Student: A tryptophan, set on a strand among arginines and glutamates, marks this site on a CYTH domain-containing protein from Cyanobacteriota. The binder is a nanobody.

Target: MGLEIERRFLVRGDAWRSLAGPPQRLRQGYLASSAKGITVRLRLQSDGQAWLTLKAAADSSGIARHEFEYSIPASDAEALWALAPHRLEKTRYALELEGGDWVVDCFSDRNAPLVLAEVELDRADQTLTLPDWCVAELTGESRWANAVLASQPVSSWPEQERRRLGLL

Starting nanobody: QVQLQESGGGLVQAGGSLRLSCAASGYTYRINYMGWYRQAPGKEREFVAAIQYDGSTNYADSVKGRFTISRDNAKNTVYLQMNSLKPEDTAVYYCAASRSPELGPRYWGQGTQVTVSS

In silico complex, binder last:
């Protein structure tokens, strides 16, 4: 397929957990990233699978991206992880929730205690009913992109801002 | 929503074979990633095999050379041929599907028991 259409939200509270399936722990390394170029990402999953992913903006809207994913050997992924200049770790939960393919990501380490939701959609103009725990839409805001969080994690943000966002 | 129905589980002696099937129904549009996971009592659910729409496959090291995954895109059905079965393959086998590997498994079947006796 090659086109990813998604919306992203800041999550508050734990109400989403009643909808969550099994956790998947993810390690992500960013080998190349730029605002207008191709993002090259390595992902190691707790189930033993590993992926090399290329992403690029599909248009100026920020909701759609070209996406190419390739399975790679776990040993190569471990080597690429060690070489990646920017890394992040999170636990992903798929949610049983209507309107699209919802996930919640709970970030660890330098991005704790950040929790984000993502929903992958069939169309950019698709109507979506938001749960109460989605407290702000972050779609298209570069600061909240995983590649940027890997290099500038929330732990590096000004304390006043972290306090205002509930990220202390 | 997508529903997944597994079939083909059962009891088999070590060295034997089984073929699992999983049919997807509902909103199957753009289901690219389909596969199998398994869970033994007291253990975490673990990856077994997956296949993408274009036929690309991926296997856990523990099953390479013994298991073969295939799919029929017209029927939205995935198959797992399990040969040379060992007692450690005993588990509940779950069919899994999603729009892409990026999302990880989203839709799950109810599971089918595979029991390998020595």

How should I read the comparisons?

Tutor: All structures and binding effects here are computed predictions, not experimental measurements. Each candidate mutates the current lead, initially the starting nanobody, and is compared with it. Numbering is sequential along each chain, not an antibody scheme.

Student: Binder Gln52, in CDR2, grazes target Trp51. What does Q52S do?

Tutor: It is expected to reduce affinity greatly, so Gln52 stays. No reliable binding pose emerges. Serine may be too short, though such a faint contact hardly explains the size of the loss.

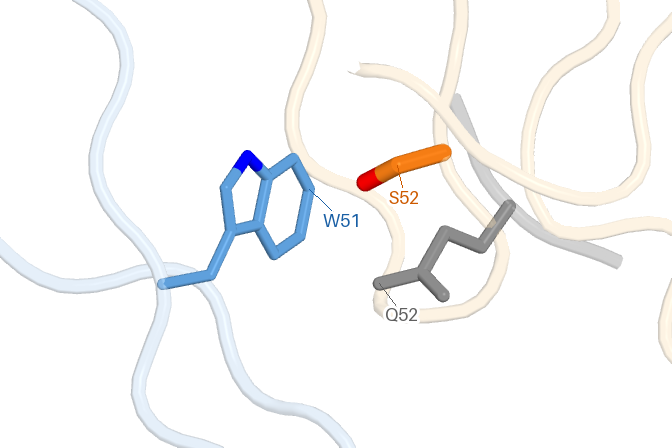
Q52S beside target Trp51, with the old side chain gray, the new one orange and target residues blue. Here and below, any dashes link polar atoms that lie close in one sampled model; only those that persist from model to model count as bonds in the text.

Student: What about R30N+E102S? In CDR1, Arg30 brushes target Met1 and Asp122. In CDR3, Glu102 forms salt bridges with target Arg41 and Lys55 but lies near target Glu4, Glu67 and Glu69.

Tutor: The pair is expected to enhance affinity and becomes the current lead. Asn30 grazes target Asp122. Ser102 keeps the backbone hydrogen bonds to target Arg43, Glu69 and Arg92, and adds hydrogen bonds to Glu67 and Glu69. Relief of charge repulsion probably helps, although this candidate doesn't separate the mutations.

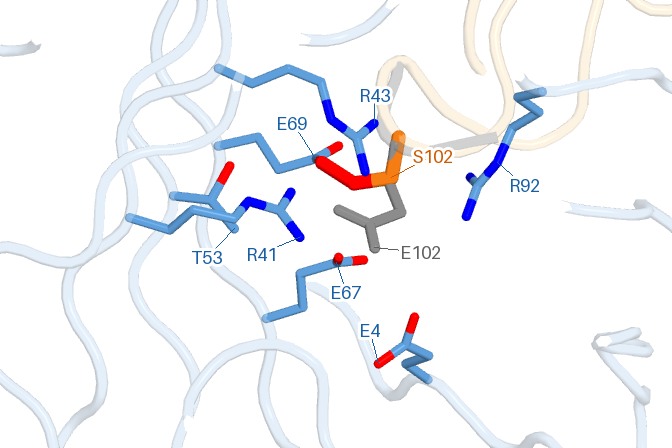
E102S among target Glu4, Arg41, Arg43, Glu67, Glu69 and Arg92.

Student: Gly104 in CDR3 has no lasting target contact. How does G104I fare?

Tutor: A large reduction in affinity is expected, and glycine remains. Isoleucine rests against target Gln24, Arg92 and Ala94, but binder Ser102 loses its bonds to target Glu67 and Arg92, and binder Leu103 leaves target Asp101. The added bulk seems to distort the loop.

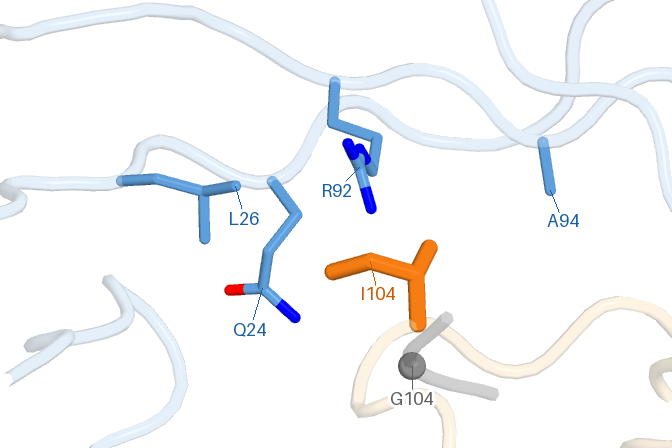
G104I with target Gln24, Leu26, Arg92 and Ala94.

Student: Tyr33 in CDR1 hydrogen-bonds to target Gln49 and lies against target Trp51. What happens with Y33F?

Tutor: That is expected to reduce affinity, so it is dropped. Phenylalanine only skims target Gln49. The missing hydroxyl probably both supplies the bond and positions the ring.

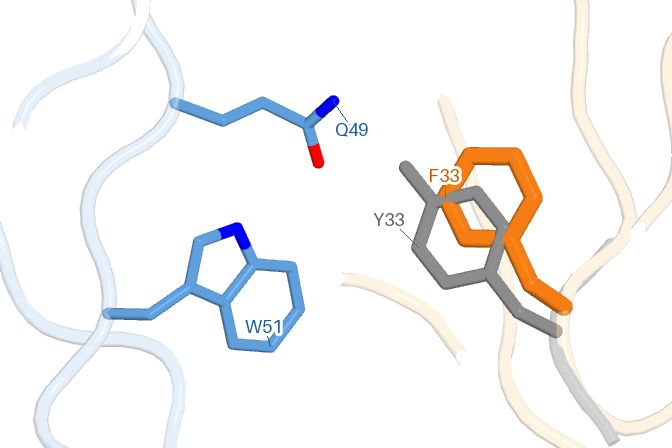
Y33F with target Gln49 and Trp51.

Student: And S102E+P105F in CDR3? Ser102 bonds to target Arg43, Glu67, Glu69 and Arg92, while Pro105 just reaches target Ala94.

Tutor: Together they are expected to reduce affinity, and neither is kept. Glu102 makes salt bridges with target Arg41, Arg43 and Lys55 but again faces three glutamates. Phe105 only brushes target Gln49 and Ala94. Renewed repulsion is plausible, though losing proline's rigidity could also matter.

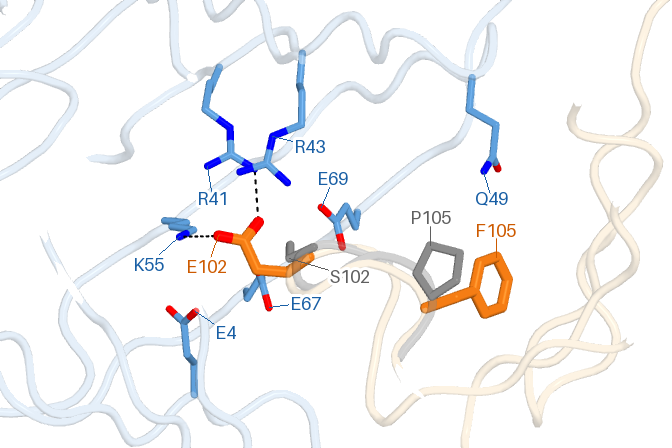
S102E+P105F with target Glu4, Arg41, Arg43, Gln49, Lys55, Glu67 and Glu69.

Student: Q52L+Y107W changes two light contacts, binder Gln52 with target Trp51 and CDR3's Tyr107 with target Asp101. What follows?

Tutor: Reduced affinity is expected, so the current lead stands. Leu52 has no persistent contact, and Trp107 still only grazes target Asp101. Binder Asn58 gains a hydrogen bond to target Ser71, while binder Arg99 stops packing against target Glu120. Neither new side chain seems to add useful packing, but their effects can't be separated.

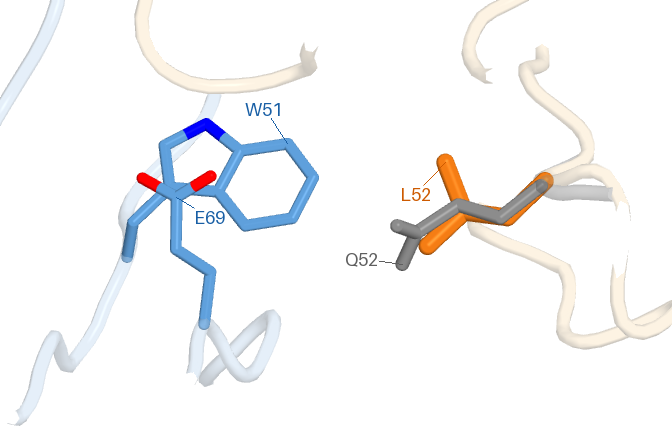
Q52L with target Trp51 and Glu69.

Student: Arg106 in CDR3 lies against target Asp101, forms a salt bridge with it, and bonds to the backbone of target Leu95 and Trp102. What of R106Q?

Tutor: It is expected to enhance affinity and joins the current lead. Gln106 keeps just the packing here, but three hydrogen bonds appear elsewhere: binder Tyr27, Ser102 and Tyr107 to target Asp122, Arg41 and Asp101, respectively. Perhaps the smaller side chain lets the loops settle more closely.

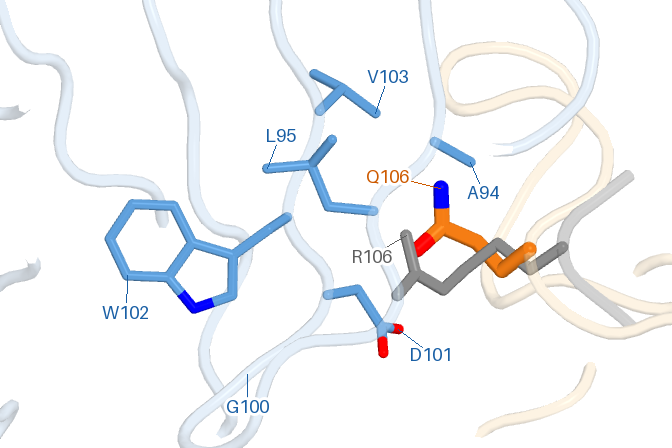
R106Q with target Leu95, Asp101, Trp102 and Val103.

Student: Suppose Y33M replaces the binder tyrosine that meets target Gln49 and Trp51?

Tutor: That is expected to reduce affinity sharply, and Tyr33 stays. The complex has no dependable pose. Methionine lacks both ring and hydroxyl, and with the phenylalanine result this suggests that the whole tyrosine matters.

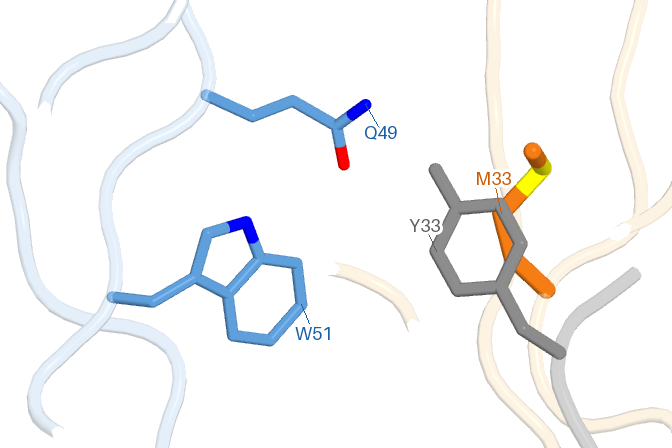
Y33M with target Gln49 and Trp51.

Student: Binder Gly104 still has no steady partner. What does G104I do with binder Gln106 present?

Tutor: Again it is expected to reduce affinity greatly and is discarded. This time no convincing pose forms. The loop may need glycine's small size or backbone freedom.

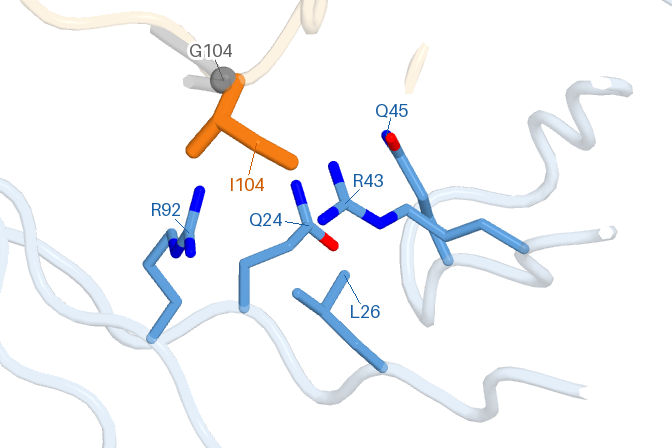
G104I with target Gln24, Leu26, Arg43, Gln45 and Arg92.

Student: Tyr27 in CDR1 rests against target Asp122 and hydrogen-bonds to it. How about Y27F?

Tutor: Enhanced affinity is expected, making this the current lead. Phe27 has no stable target contact, and binder Asn30 loses a bond it has acquired to target Asp122. However, binder Thr28 now hydrogen-bonds to that aspartate, and binder Tyr29 bonds to and packs against target Asp101. CDR1 apparently shifts to engage both acids.

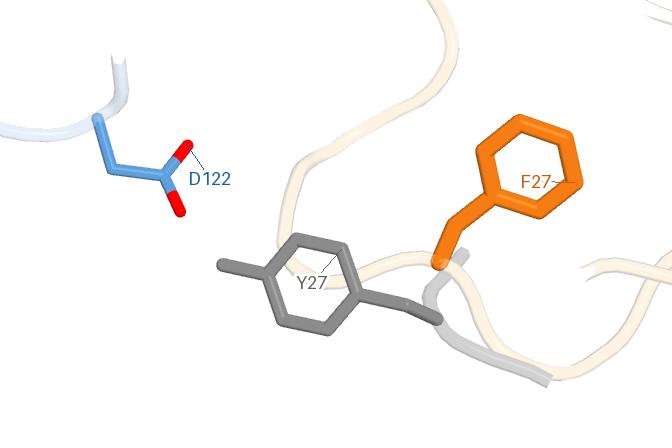
Y27F with target Asp122.

Student: Binder Ser102 now bonds to target Arg41, Arg43, Glu67, Glu69 and Arg92, and binder Pro105 skims target Gln24 and Ala94. What does S102E+P105A give?

Tutor: This candidate is expected to reduce affinity severely and is set aside. It cannot be placed reliably on the target. Charge repulsion, a looser loop, or both could be responsible.

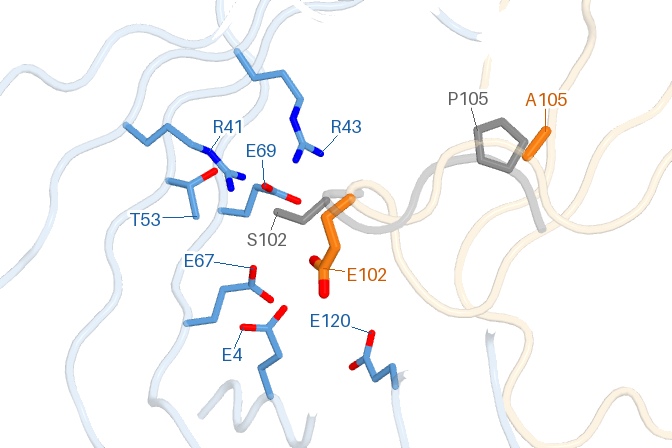
S102E+P105A with target Glu4, Arg41, Arg43, Glu67, Glu69 and Glu120.

Student: Arg99 in CDR3 forms salt bridges with target Asp101, Glu120 and Asp122, also leaning on that glutamate. What about R99Y?

Tutor: A steep reduction in affinity is expected, so arginine remains. No trustworthy pose appears, probably because neutral tyrosine cannot balance three clustered acids.

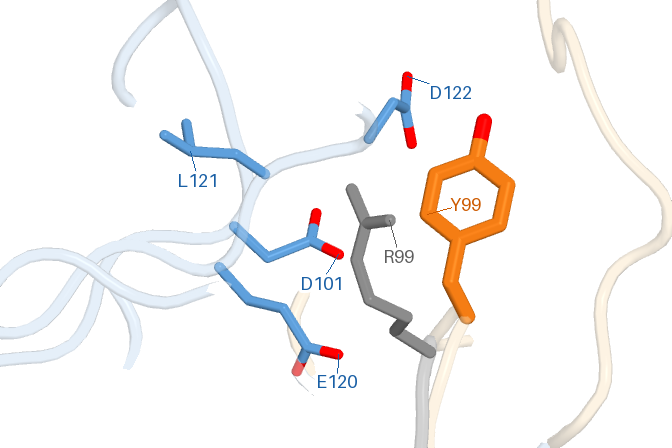
R99Y with target Asp101, Glu120, Leu121 and Asp122.

Student: And N58S+R99H? Asn58 in CDR2 bonds to target Gln49 and touches target Ser71, while binder Arg99 holds those acids.

Tutor: The pair is expected to reduce affinity greatly and isn't carried forward. Its pose is uncertain. Histidine is shorter than arginine and mostly neutral, and serine may fall short of target Gln49, so either could contribute.

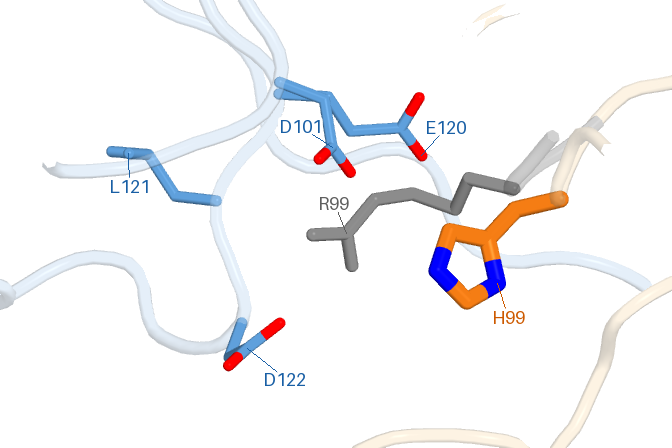
R99H with target Asp101, Glu120, Leu121 and Asp122.

Student: What if R99I alone changes that salt-bridging arginine?

Tutor: It too is expected to reduce affinity heavily, leaving the current lead intact. There is no credible pose. A hydrocarbon side chain offers carboxylates nothing in exchange for lost water, and all three replacements are consistent with a need for positive charge here.

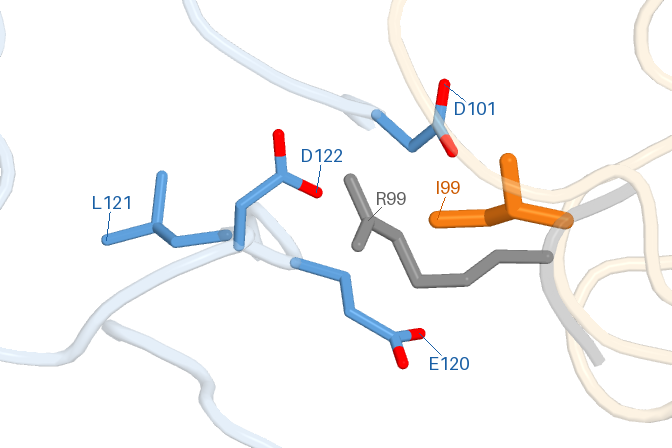
R99I with target Asp101, Glu120, Leu121 and Asp122.

Student: Binder Ser102 hydrogen-bonds to both arginines and glutamates on the target. How does S102D compare?

Tutor: Much reduced affinity is expected, so serine stays. Asp102 keeps the backbone bonds and forms salt bridges with target Arg41, Arg43 and Lys55, but sits near target Glu4, Glu67 and Glu69. Binder Thr28 and Tyr29 lose their contacts, while binder Asn30 bonds to target Asp122 and framework Glu44 pairs with target Arg25. As with glutamate, repulsion seems to outweigh the salt bridges.

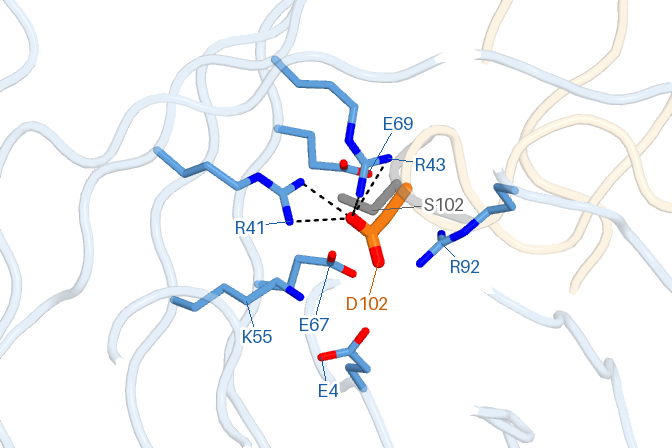
S102D with target Glu4, Arg41, Arg43, Lys55, Glu67 and Glu69.

Student: Thr28 in CDR1 bonds to target Asp122, and Ser100 in CDR3 lightly touches target Glu67, Glu69 and Glu120. What comes of T28I+S100D?

Tutor: They are expected to reduce affinity sharply, and both are dropped. No well-defined complex results. Isoleucine removes a hydroxyl and aspartate brings negative charge toward three acids, so either might be at fault.

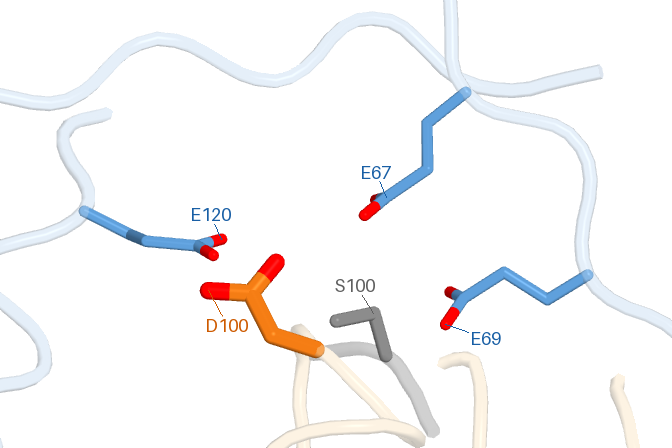
S100D, laid onto the earlier design's pose, with target Glu67, Glu69 and Glu120.

Student: In the current lead, binder Gln52 sits against target Trp51. What does Q52Y do?

Tutor: It is expected to reduce affinity greatly, so glutamine is retained. Tyr52 packs against target Trp51 and bonds to target Gln49. But binder Tyr33 loses that tryptophan, and binder Asn58 loses target Gln49 and Ser71. The ring seems to displace its neighbours, and new contacts from binder Glu44 and Trp108 to target Arg25 and Pro22 apparently don't compensate.

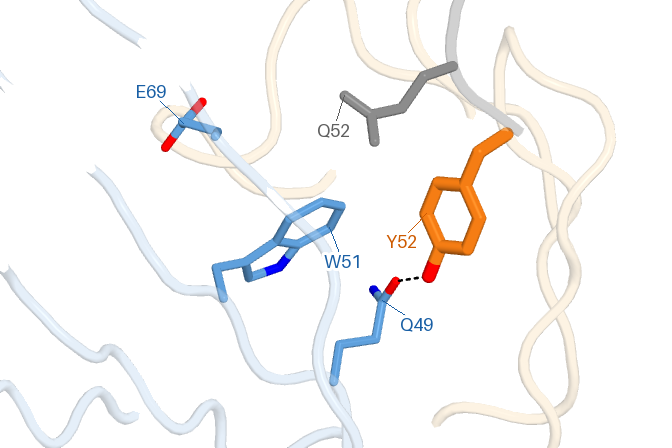
Q52Y with target Gln49, Trp51 and Glu69.

Student: How about Q52K+L103D? Binder Gln52 meets target Trp51, and Leu103 in CDR3 nestles against target Asp101, Val103 and Glu120.

Tutor: A large reduction in affinity is expected, and neither is adopted. Lys52 merely brushes target Glu69. Asp103 forms salt bridges with target Arg43 and Arg92 but approaches target Glu4 and Glu120. CDR1 and binder Glu44 change contacts as with S102D, and binder Ser100 bonds to target Glu69. Lost packing at both positions and added repulsion may each contribute.

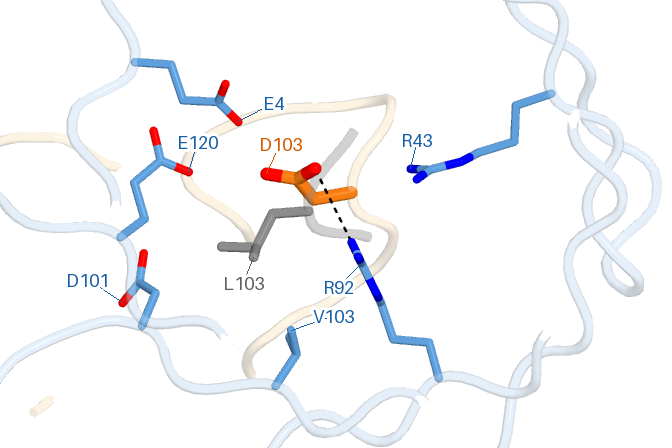
L103D with target Glu4, Arg43, Arg92, Asp101, Val103 and Glu120.

Student: Which design comes out best overall?

Tutor: The one carrying Y27F+R30N+E102S+R106Q, a combination expected to enhance affinity greatly over the start, with a confidently predicted interface.

Final nanobody: QVQLQESGGGLVQAGGSLRLSCAASGFTYNINYMGWYRQAPGKEREFVAAIQYDGSTNYADSVKGRFTISRDNAKNTVYLQMNSLKPEDTAVYYCAASRSPSLGPQYWGQGTQVTVSS

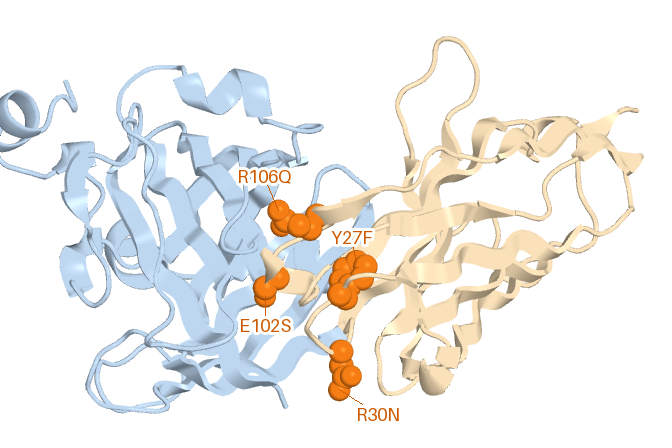
The whole final complex, with the target pale blue, the binder pale orange and side chains that differ from the start as orange spheres.

Student: So what does this target want from a binder?

Tutor: In CDR3, the predictions favor a long, positive Arg99 facing target Asp101, Glu120 and Asp122, and a small, neutral Ser102 hydrogen-bonding among mixed charges. Binder Pro101 and Leu103 supply packing, Gly104 seems to preserve the loop's shape, and Gln106 and Tyr107 engage target Asp101. In the final model, Gln106 also bonds to the backbone of target Leu95 and Trp102.

Around target Asp47, Gln49 and Trp51, they favor binder Tyr33 with its hydroxyl and a medium-sized, polar Gln52, supported by Asn58 and framework Tyr37 and Phe47. In CDR1, Phe27 appears to let Thr28 and Tyr29 make the hydrogen bonds.

They argue against acids at binder position 102, and possibly 100 and 103, against removing the charge at 99, and against bulk at 52 or 104 that gains contacts at its neighbours' expense.